# A nanobody against a molybdopterin synthase sulfur carrier

## The starting interface

The target was the molybdopterin synthase sulfur carrier subunit from Bacteroidota, and the binder was a 122-residue nanobody. All structures and binding outcomes here came from computation, not measurement. Residues are numbered sequentially along each chain, not by an antibody scheme.

Target: MKLKILAFGITKDIFGTSQQEITIKDAITVQQLKSILEEEFPELKKLRSYFIAVNEEYAEEDRMITETDEIAIIPPVSGG

Starting binder: EVQLQASGGGFVQPGGSLRLSCAASGATSDIFQMGWFRQAPGKEREFVSAIISEGGVHHYYADSVKGRFTISRDNSKNTVYLQMNSLRAEDTATYYCAWLDLDSPDWEFSYWGQGTQVTVSS

A model of the two together, with the target as the first chain:
Amino acid sequence: MKLKILAFGITKDIFGTSQQEITIKDAITVQQLKSILEEEFPELKKLRSYFIAVNEEYAEEDRMITETDEIAIIPPVSGG
Amino acid sequence: EVQLQASGGGFVQPGGSLRLSCAASGATSDIFQMGWFRQAPGKEREFVSAIISEGGVHHYYADSVKGRFTISRDNSKNTVYLQMNSLRAEDTATYYCAWLDLDSPDWEFSYWGQGTQVTVSS
């Protein structure tokens, strides 16, 4: 199955596209998705933090993701 | 430099409503995130809601507030609002608004407003 991940700003530069596709065998958790992305795109680890949204909703680490879900990387707004 | 002014906090009974406003000035980027975060005493700051303006307008919500809170912006895109309905005691927190230039490297250069206190108490 293919996941489409919406990217913004610097994440778009890291992926080289506004919509990154990855191929997975089965449904995965948000945490597994983060691990896959950080392995393929190590520059994501330089971000202080970021969130995964599933269908316009901030998703917990154990949230299951399937190919029908809309996925986005949301920037953390951090700092002082 | 971007400056943010957050307002609209107050005391409200459970089930009540408040509307928070965050006005940004000095922003020069057309691709940005504006959002709301909250922090209760002794807890970590948590995401509440955001608008991302890049490739259209995208709205995002924490699971705990979806369906009760609505984020919006004015026509000038310099002010965002958080309409908070069906308030509960667990919504009690200091609410911060923030602005991030999405072209900023590593997303480290975000701007924060002063917090506004929301207290929900019976």
């Amino acid at each position: 199955m293919k996941l489409k991940i919406l990217a913004f700003g610097i994440t778009k530069d890291i992926f080289g596209t506004s919509q990154q596709e990855i191929t997975i065998k089965d449904a995965i958790t948000v945490q597994q998705l983060k691990s896959i992305l950080e392995e393929e795109f190590p520059e994501l680890k330089k971000l202080r933090s970021y969130f995964i949204a599933v269908n316009e909703e901030y998703a917990e680490e154990d949230r299951m993701i399937t190919e029908t879900d809309e996925i986005a990387i949301i920037p953390p707004v951090s700092g002082g | 430099e971007v400056q943010l002014q957050a307002s609209g906090g107050g005391f409200v009974q459970p089930g009540g409503s408040l509307r928070l406003s965050c006005a940004a000035s000095g922003a020069t980027s057309d691709i940005f995130q504006m959002g709301w975060f909250r922090q209760a005493p002794g807890k970590e700051r948590e995401f509440v809601s955001a608008i991302i303006s890049e490739g259209g307008v995208h709205h995002y919500y924490a699971d705990s507030v979806k369906g009760r809170f609505t984020i919006s912006r004015d026509n000038s895109k310099n002010t965002v609002y958080l309409q908070m309905n069906s308030l509960r005691a667990e919504d009690t927190a200091t609410y911060y608004c923030a602005w991030l230039d999405l072209d900023s490297p590593d997303w480290e250069f975000s701007y924060w407003g002063q917090g506004t206190q929301v207290t929900v108490s019976s």

In the starting model, the binder's CDR2 loop lay against target F8, with binder E54 reaching target G9 and K12. CDR3 covered a largely nonpolar patch around target I10, L47 and P75. The framework met target E56 to Y58 and the tail beginning at target V77.

## CDR2 and CDR3 along target F8 to K12

The first trial was E54K, and predicted binding deteriorated sharply relative to the starting design. The glutamate had packed against target F8, hydrogen-bonded to the backbone of target G9 and formed a salt bridge with target K12. The variant had no reliable pose, plausibly because lysine set a positive charge beside another.

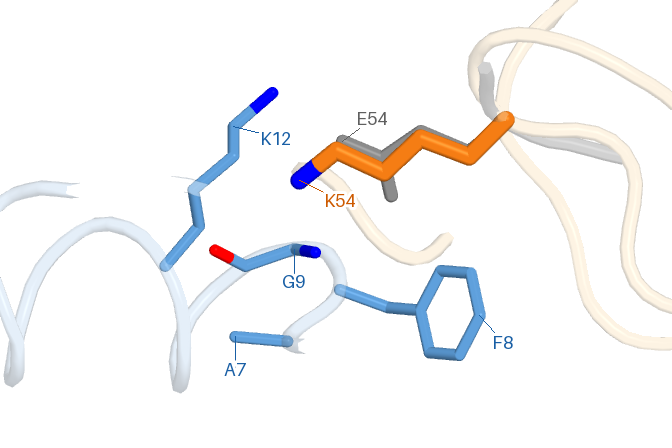
E54K laid onto the earlier pose near target F8, G9 and K12, with the old side chain gray, the new one orange and target residues blue. Each close-up shows one of several predicted models, with close polar atoms joined by dashes; the discussion ignores those that don't recur across predictions.

With I52L/E54Y, binding was expected to fall far below that of the current lead, still the starting design. Binder I52 had rested on target F8 and I74, and tyrosine at 54 removed the charge facing target K12. The complex could not be modelled with confidence, and the two swaps could not be judged separately.

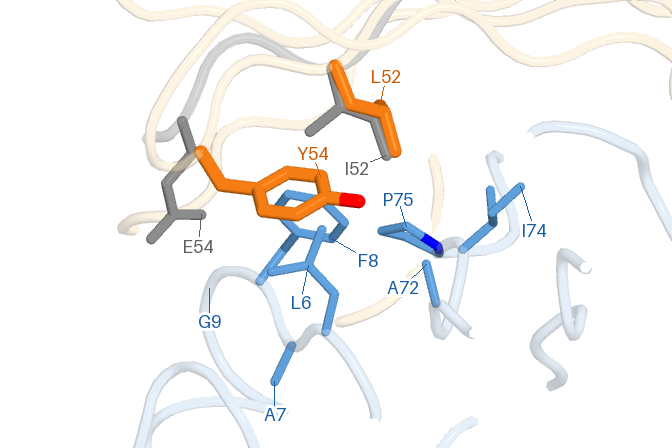
I52L/E54Y laid onto the earlier pose near target F8, G9 and I74.

Predicted affinity for E54D/S110D went up, and this variant became the current lead. The shorter acid at 54 kept the contacts with target F8, G9 and K12. In CDR3, S110 had hydrogen-bonded to the backbone of target S78, whereas D110 only grazed target G79 and G80. These contacts did not explain the gain.

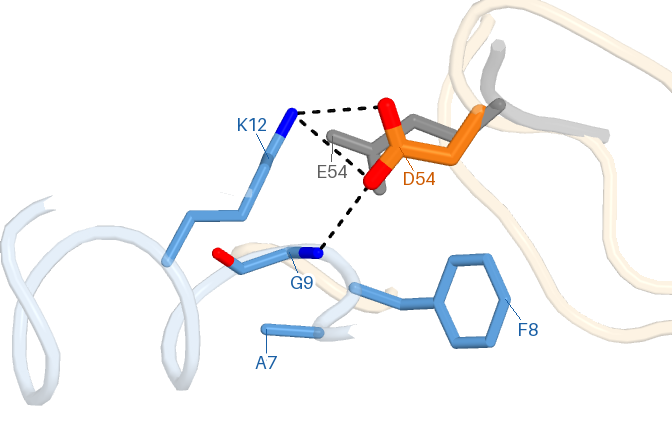
E54D beside target A7, F8, G9 and K12.

For L102F, modelled binding was much lower. This CDR3 leucine had packed against target P75 while its backbone hydrogen-bonded to that of target I10. No dependable pose emerged with phenylalanine, whose rigid ring may have been too bulky where the backbones met.

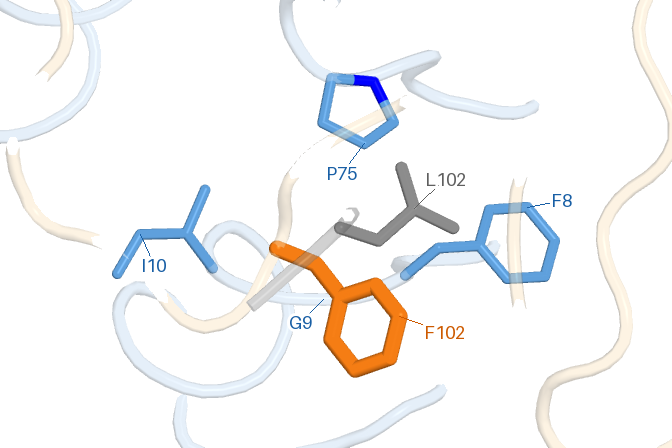
L102F near target F8, G9, I10 and P75.

D54E yielded a binder predicted to be about equivalent to the current lead, which stayed in place. Glutamate made the same contacts with target F8, G9 and K12, although some contacts shifted elsewhere. Either acid therefore seemed to serve. As this variant differed from the start only by S110D, that swap was the likelier source of the earlier gain.

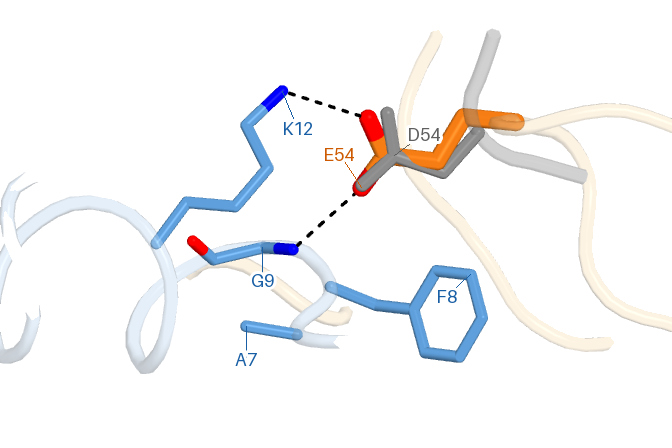
D54E beside target A7, F8, G9 and K12.

## CDR2 and CDR1 around target F8 and G9

Relative to the current lead, H58Y was predicted to bind far better, and it was carried forward. The CDR2 histidine had touched only target F8, while tyrosine also reached target L6, E56 and A72. The longer aromatic side chain probably covered this mostly nonpolar surface more fully. Contacts also shifted in CDR3, where binder P105 settled against target I10.

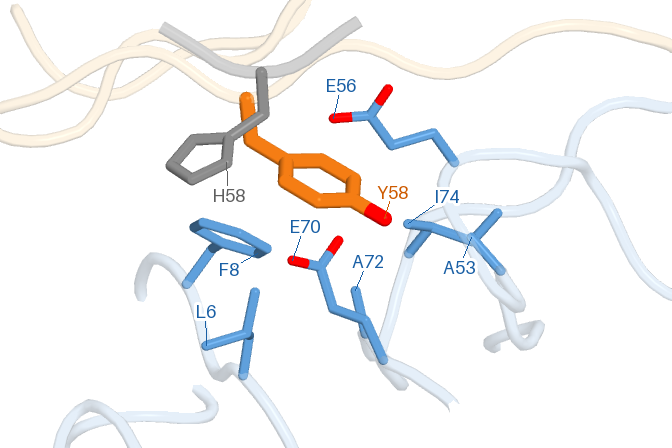
H58Y among target L6, F8, E56 and A72.

After I31H, computed binding persisted essentially unchanged, and the swap was not kept. The CDR1 isoleucine had only brushed target G9, and histidine found no consistent partner, suggesting a position peripheral to the interface.

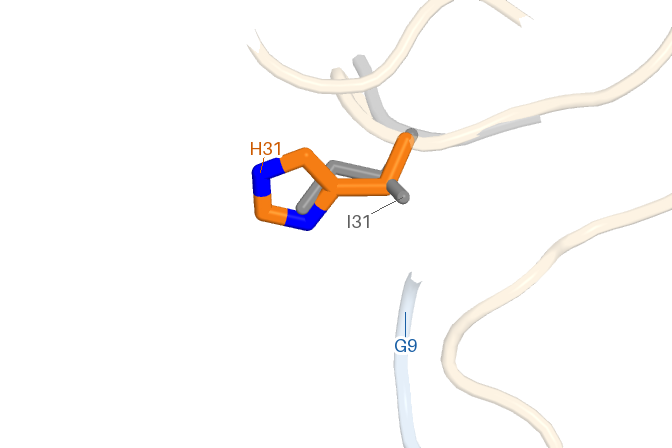
I31H near target G9.

## CDR3 over target I10 and P75

With S104Y, binding was expected to stay level with the current lead, which was retained. Serine had lain at the fringe of target I10, and tyrosine made no lasting contact. An added aromatic ring apparently offered little without a surface to rest on.

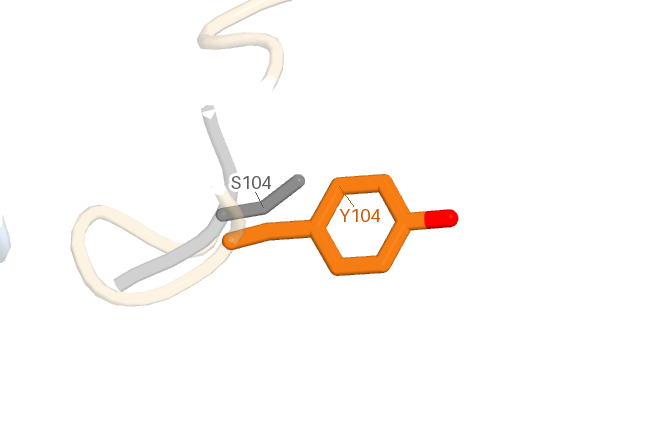
S104Y, with no target residue close enough to be drawn.

Predicted affinity for W107E went down steeply. The tryptophan had packed against target I10, T11, L47, Y50, I73, I74 and P75, whereas glutamate held no stable contact. Binder Q33 and L100 also lost their hold on target P75. A small, charged side chain was probably a poor substitute for a broad ring in this hydrophobic patch.

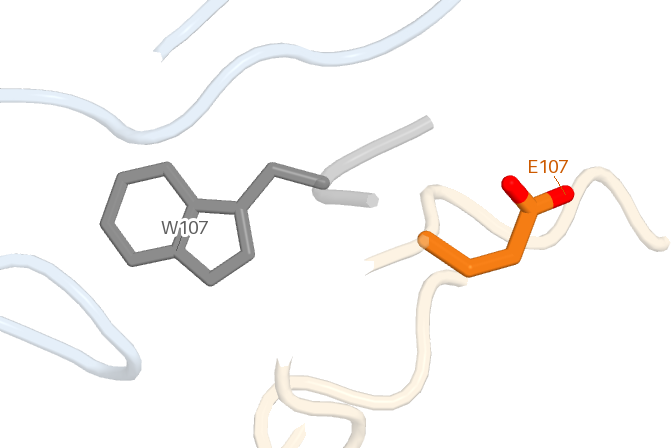
W107E with the old binder laid onto the new pose and no target residue close enough to be drawn.

For L102R/S104T, modelled binding was far lower. L102 had contacted target I10 and P75, S104 had scarcely met target I10, and the variant could not be placed reliably. Since position 104 had tolerated tyrosine, the long, charged arginine was the stronger suspect, though it was not tested alone.

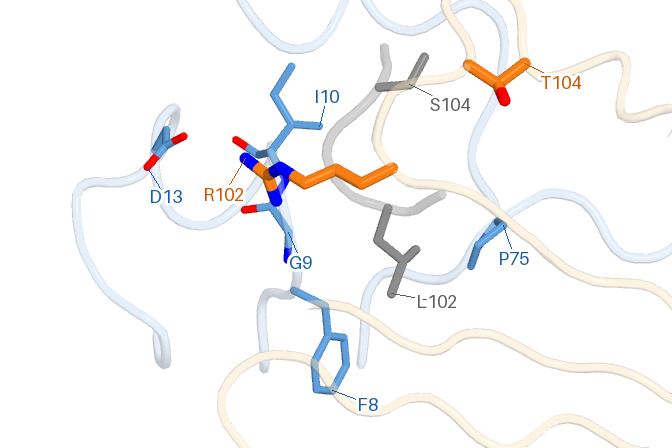
L102R/S104T laid onto the earlier pose near target I10, D13 and P75.

## The loops facing the target helices

D54W yielded a much looser binder in the prediction. Tryptophan still packed against target F8 but lost the aspartate's hydrogen bond to target G9 and salt bridge with target K12. Nonpolar bulk seemed unable to replace those polar links.

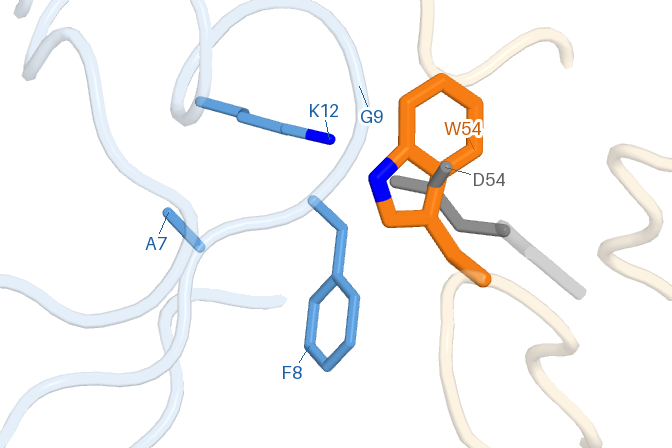
D54W beside target A7, F8, G9 and K12.

P105Y was predicted to bind better than the current lead and took its place. Proline had touched target I10 and shared a backbone hydrogen bond with target R48. Tyrosine gave up that bond but packed against target I10, I14, K46 and L47 and hydrogen-bonded to target E43. A ring with a polar tip appeared well suited to this nonpolar surface with charged edges.

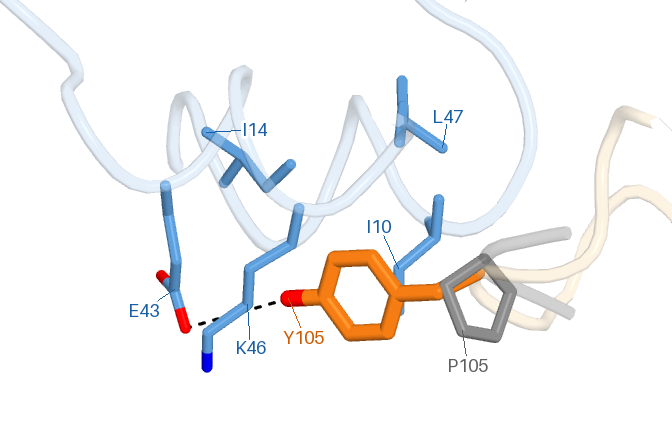
P105Y among target I10, I14, E43, K46 and L47.

D103N left computed binding about the same and was not adopted. The CDR3 aspartate had sat near the like charge of target D13, while neutral asparagine only skimmed target I10. Any repulsion had presumably been mild, perhaps screened by water.

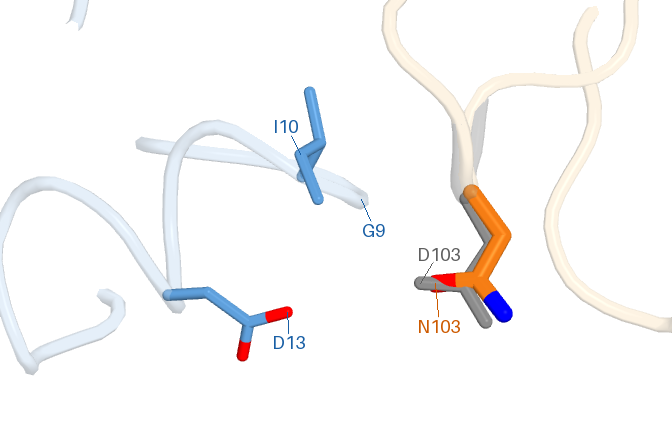
D103N near target G9, I10 and D13.

## CDR2 between the target strands and K12

With Y58I in the binder, binding was expected to decrease greatly from the current lead. Isoleucine kept target F8 but lost target L6, E56 and A72, and some framework contacts with target E57 and Y58 also disappeared. Hydrophobicity alone seemed insufficient without tyrosine's reach and flat face.

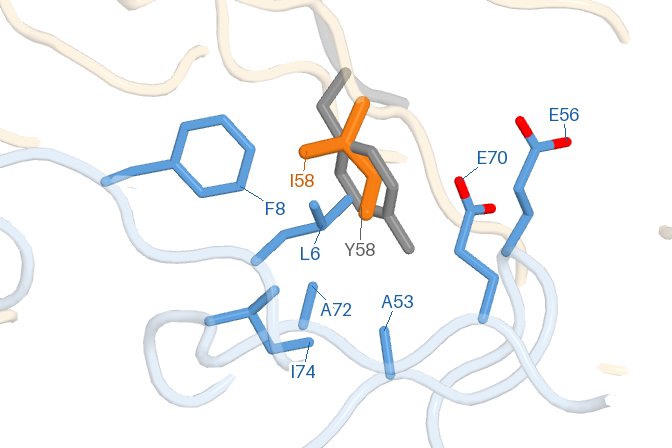
Binder Y58I near target L6, F8, E56 and A72.

Predicted affinity for the binder's Y58N variant also went down markedly. Asparagine held none of the tyrosine's contacts, and binder Y105 lost its hydrogen bond to target E43. Together with histidine and isoleucine, this suggested that the site favored a long aromatic side chain.

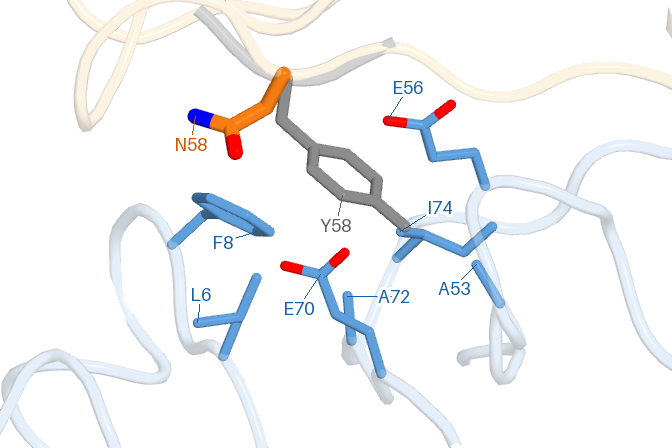
Binder Y58N near target L6, F8, E56 and A72.

For D54Y, modelled binding was far lower. Tyrosine touched only target F8, giving up the aspartate's links to target G9 and K12. This matched the inference that position 54 needed negative charge, and showed that tyrosine there was costly even without I52L.

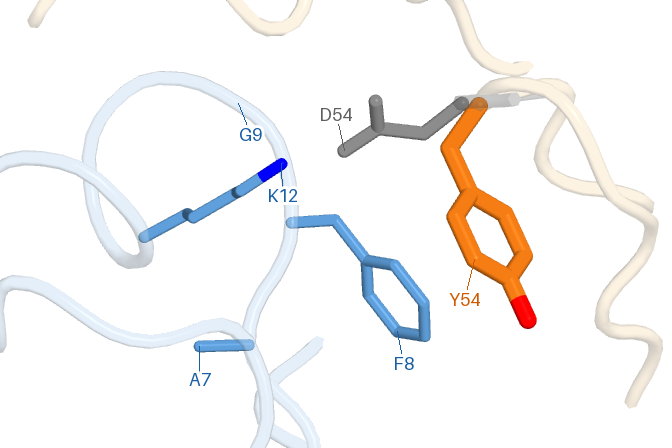
D54Y beside target A7, F8, G9 and K12.

## The whole interface

The best design overall carried E54D/H58Y/P105Y/S110D. It had a confidently modelled interface and was predicted to bind far better than the start.

Final binder: EVQLQASGGGFVQPGGSLRLSCAASGATSDIFQMGWFRQAPGKEREFVSAIISDGGVYHYYADSVKGRFTISRDNSKNTVYLQMNSLRAEDTATYYCAWLDLDSYDWEFDYWGQGTQVTVSS

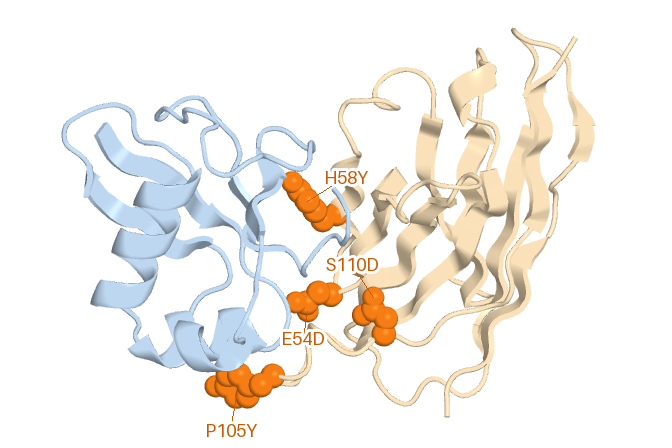
The final complex, with the target pale blue, the binder pale orange and side chains that differ from the start as orange spheres.

The predictions favored an acid of either length at binder position 54, facing target G9 and K12, and tyrosine at 58, spanning target L6, F8, E56 and A72. In CDR3 they favored leucine at 102 against target P75, tyrosine at 105 reaching from target I10 to E43, and tryptophan at 107 in the hydrophobic patch. Aspartate at 110 appeared helpful, for reasons the contacts left unclear. The framework contacts around target E56 to Y58 and V77 were never varied directly.

The models disfavored lysine or aromatics at binder position 54, smaller side chains at 58, phenylalanine and probably arginine at 102, and glutamate at 107. Single swaps at 31, 103 and 104 mattered little. Aromatic swaps were predicted to help where they covered more of the target, but not where they displaced a salt bridge or a close fit.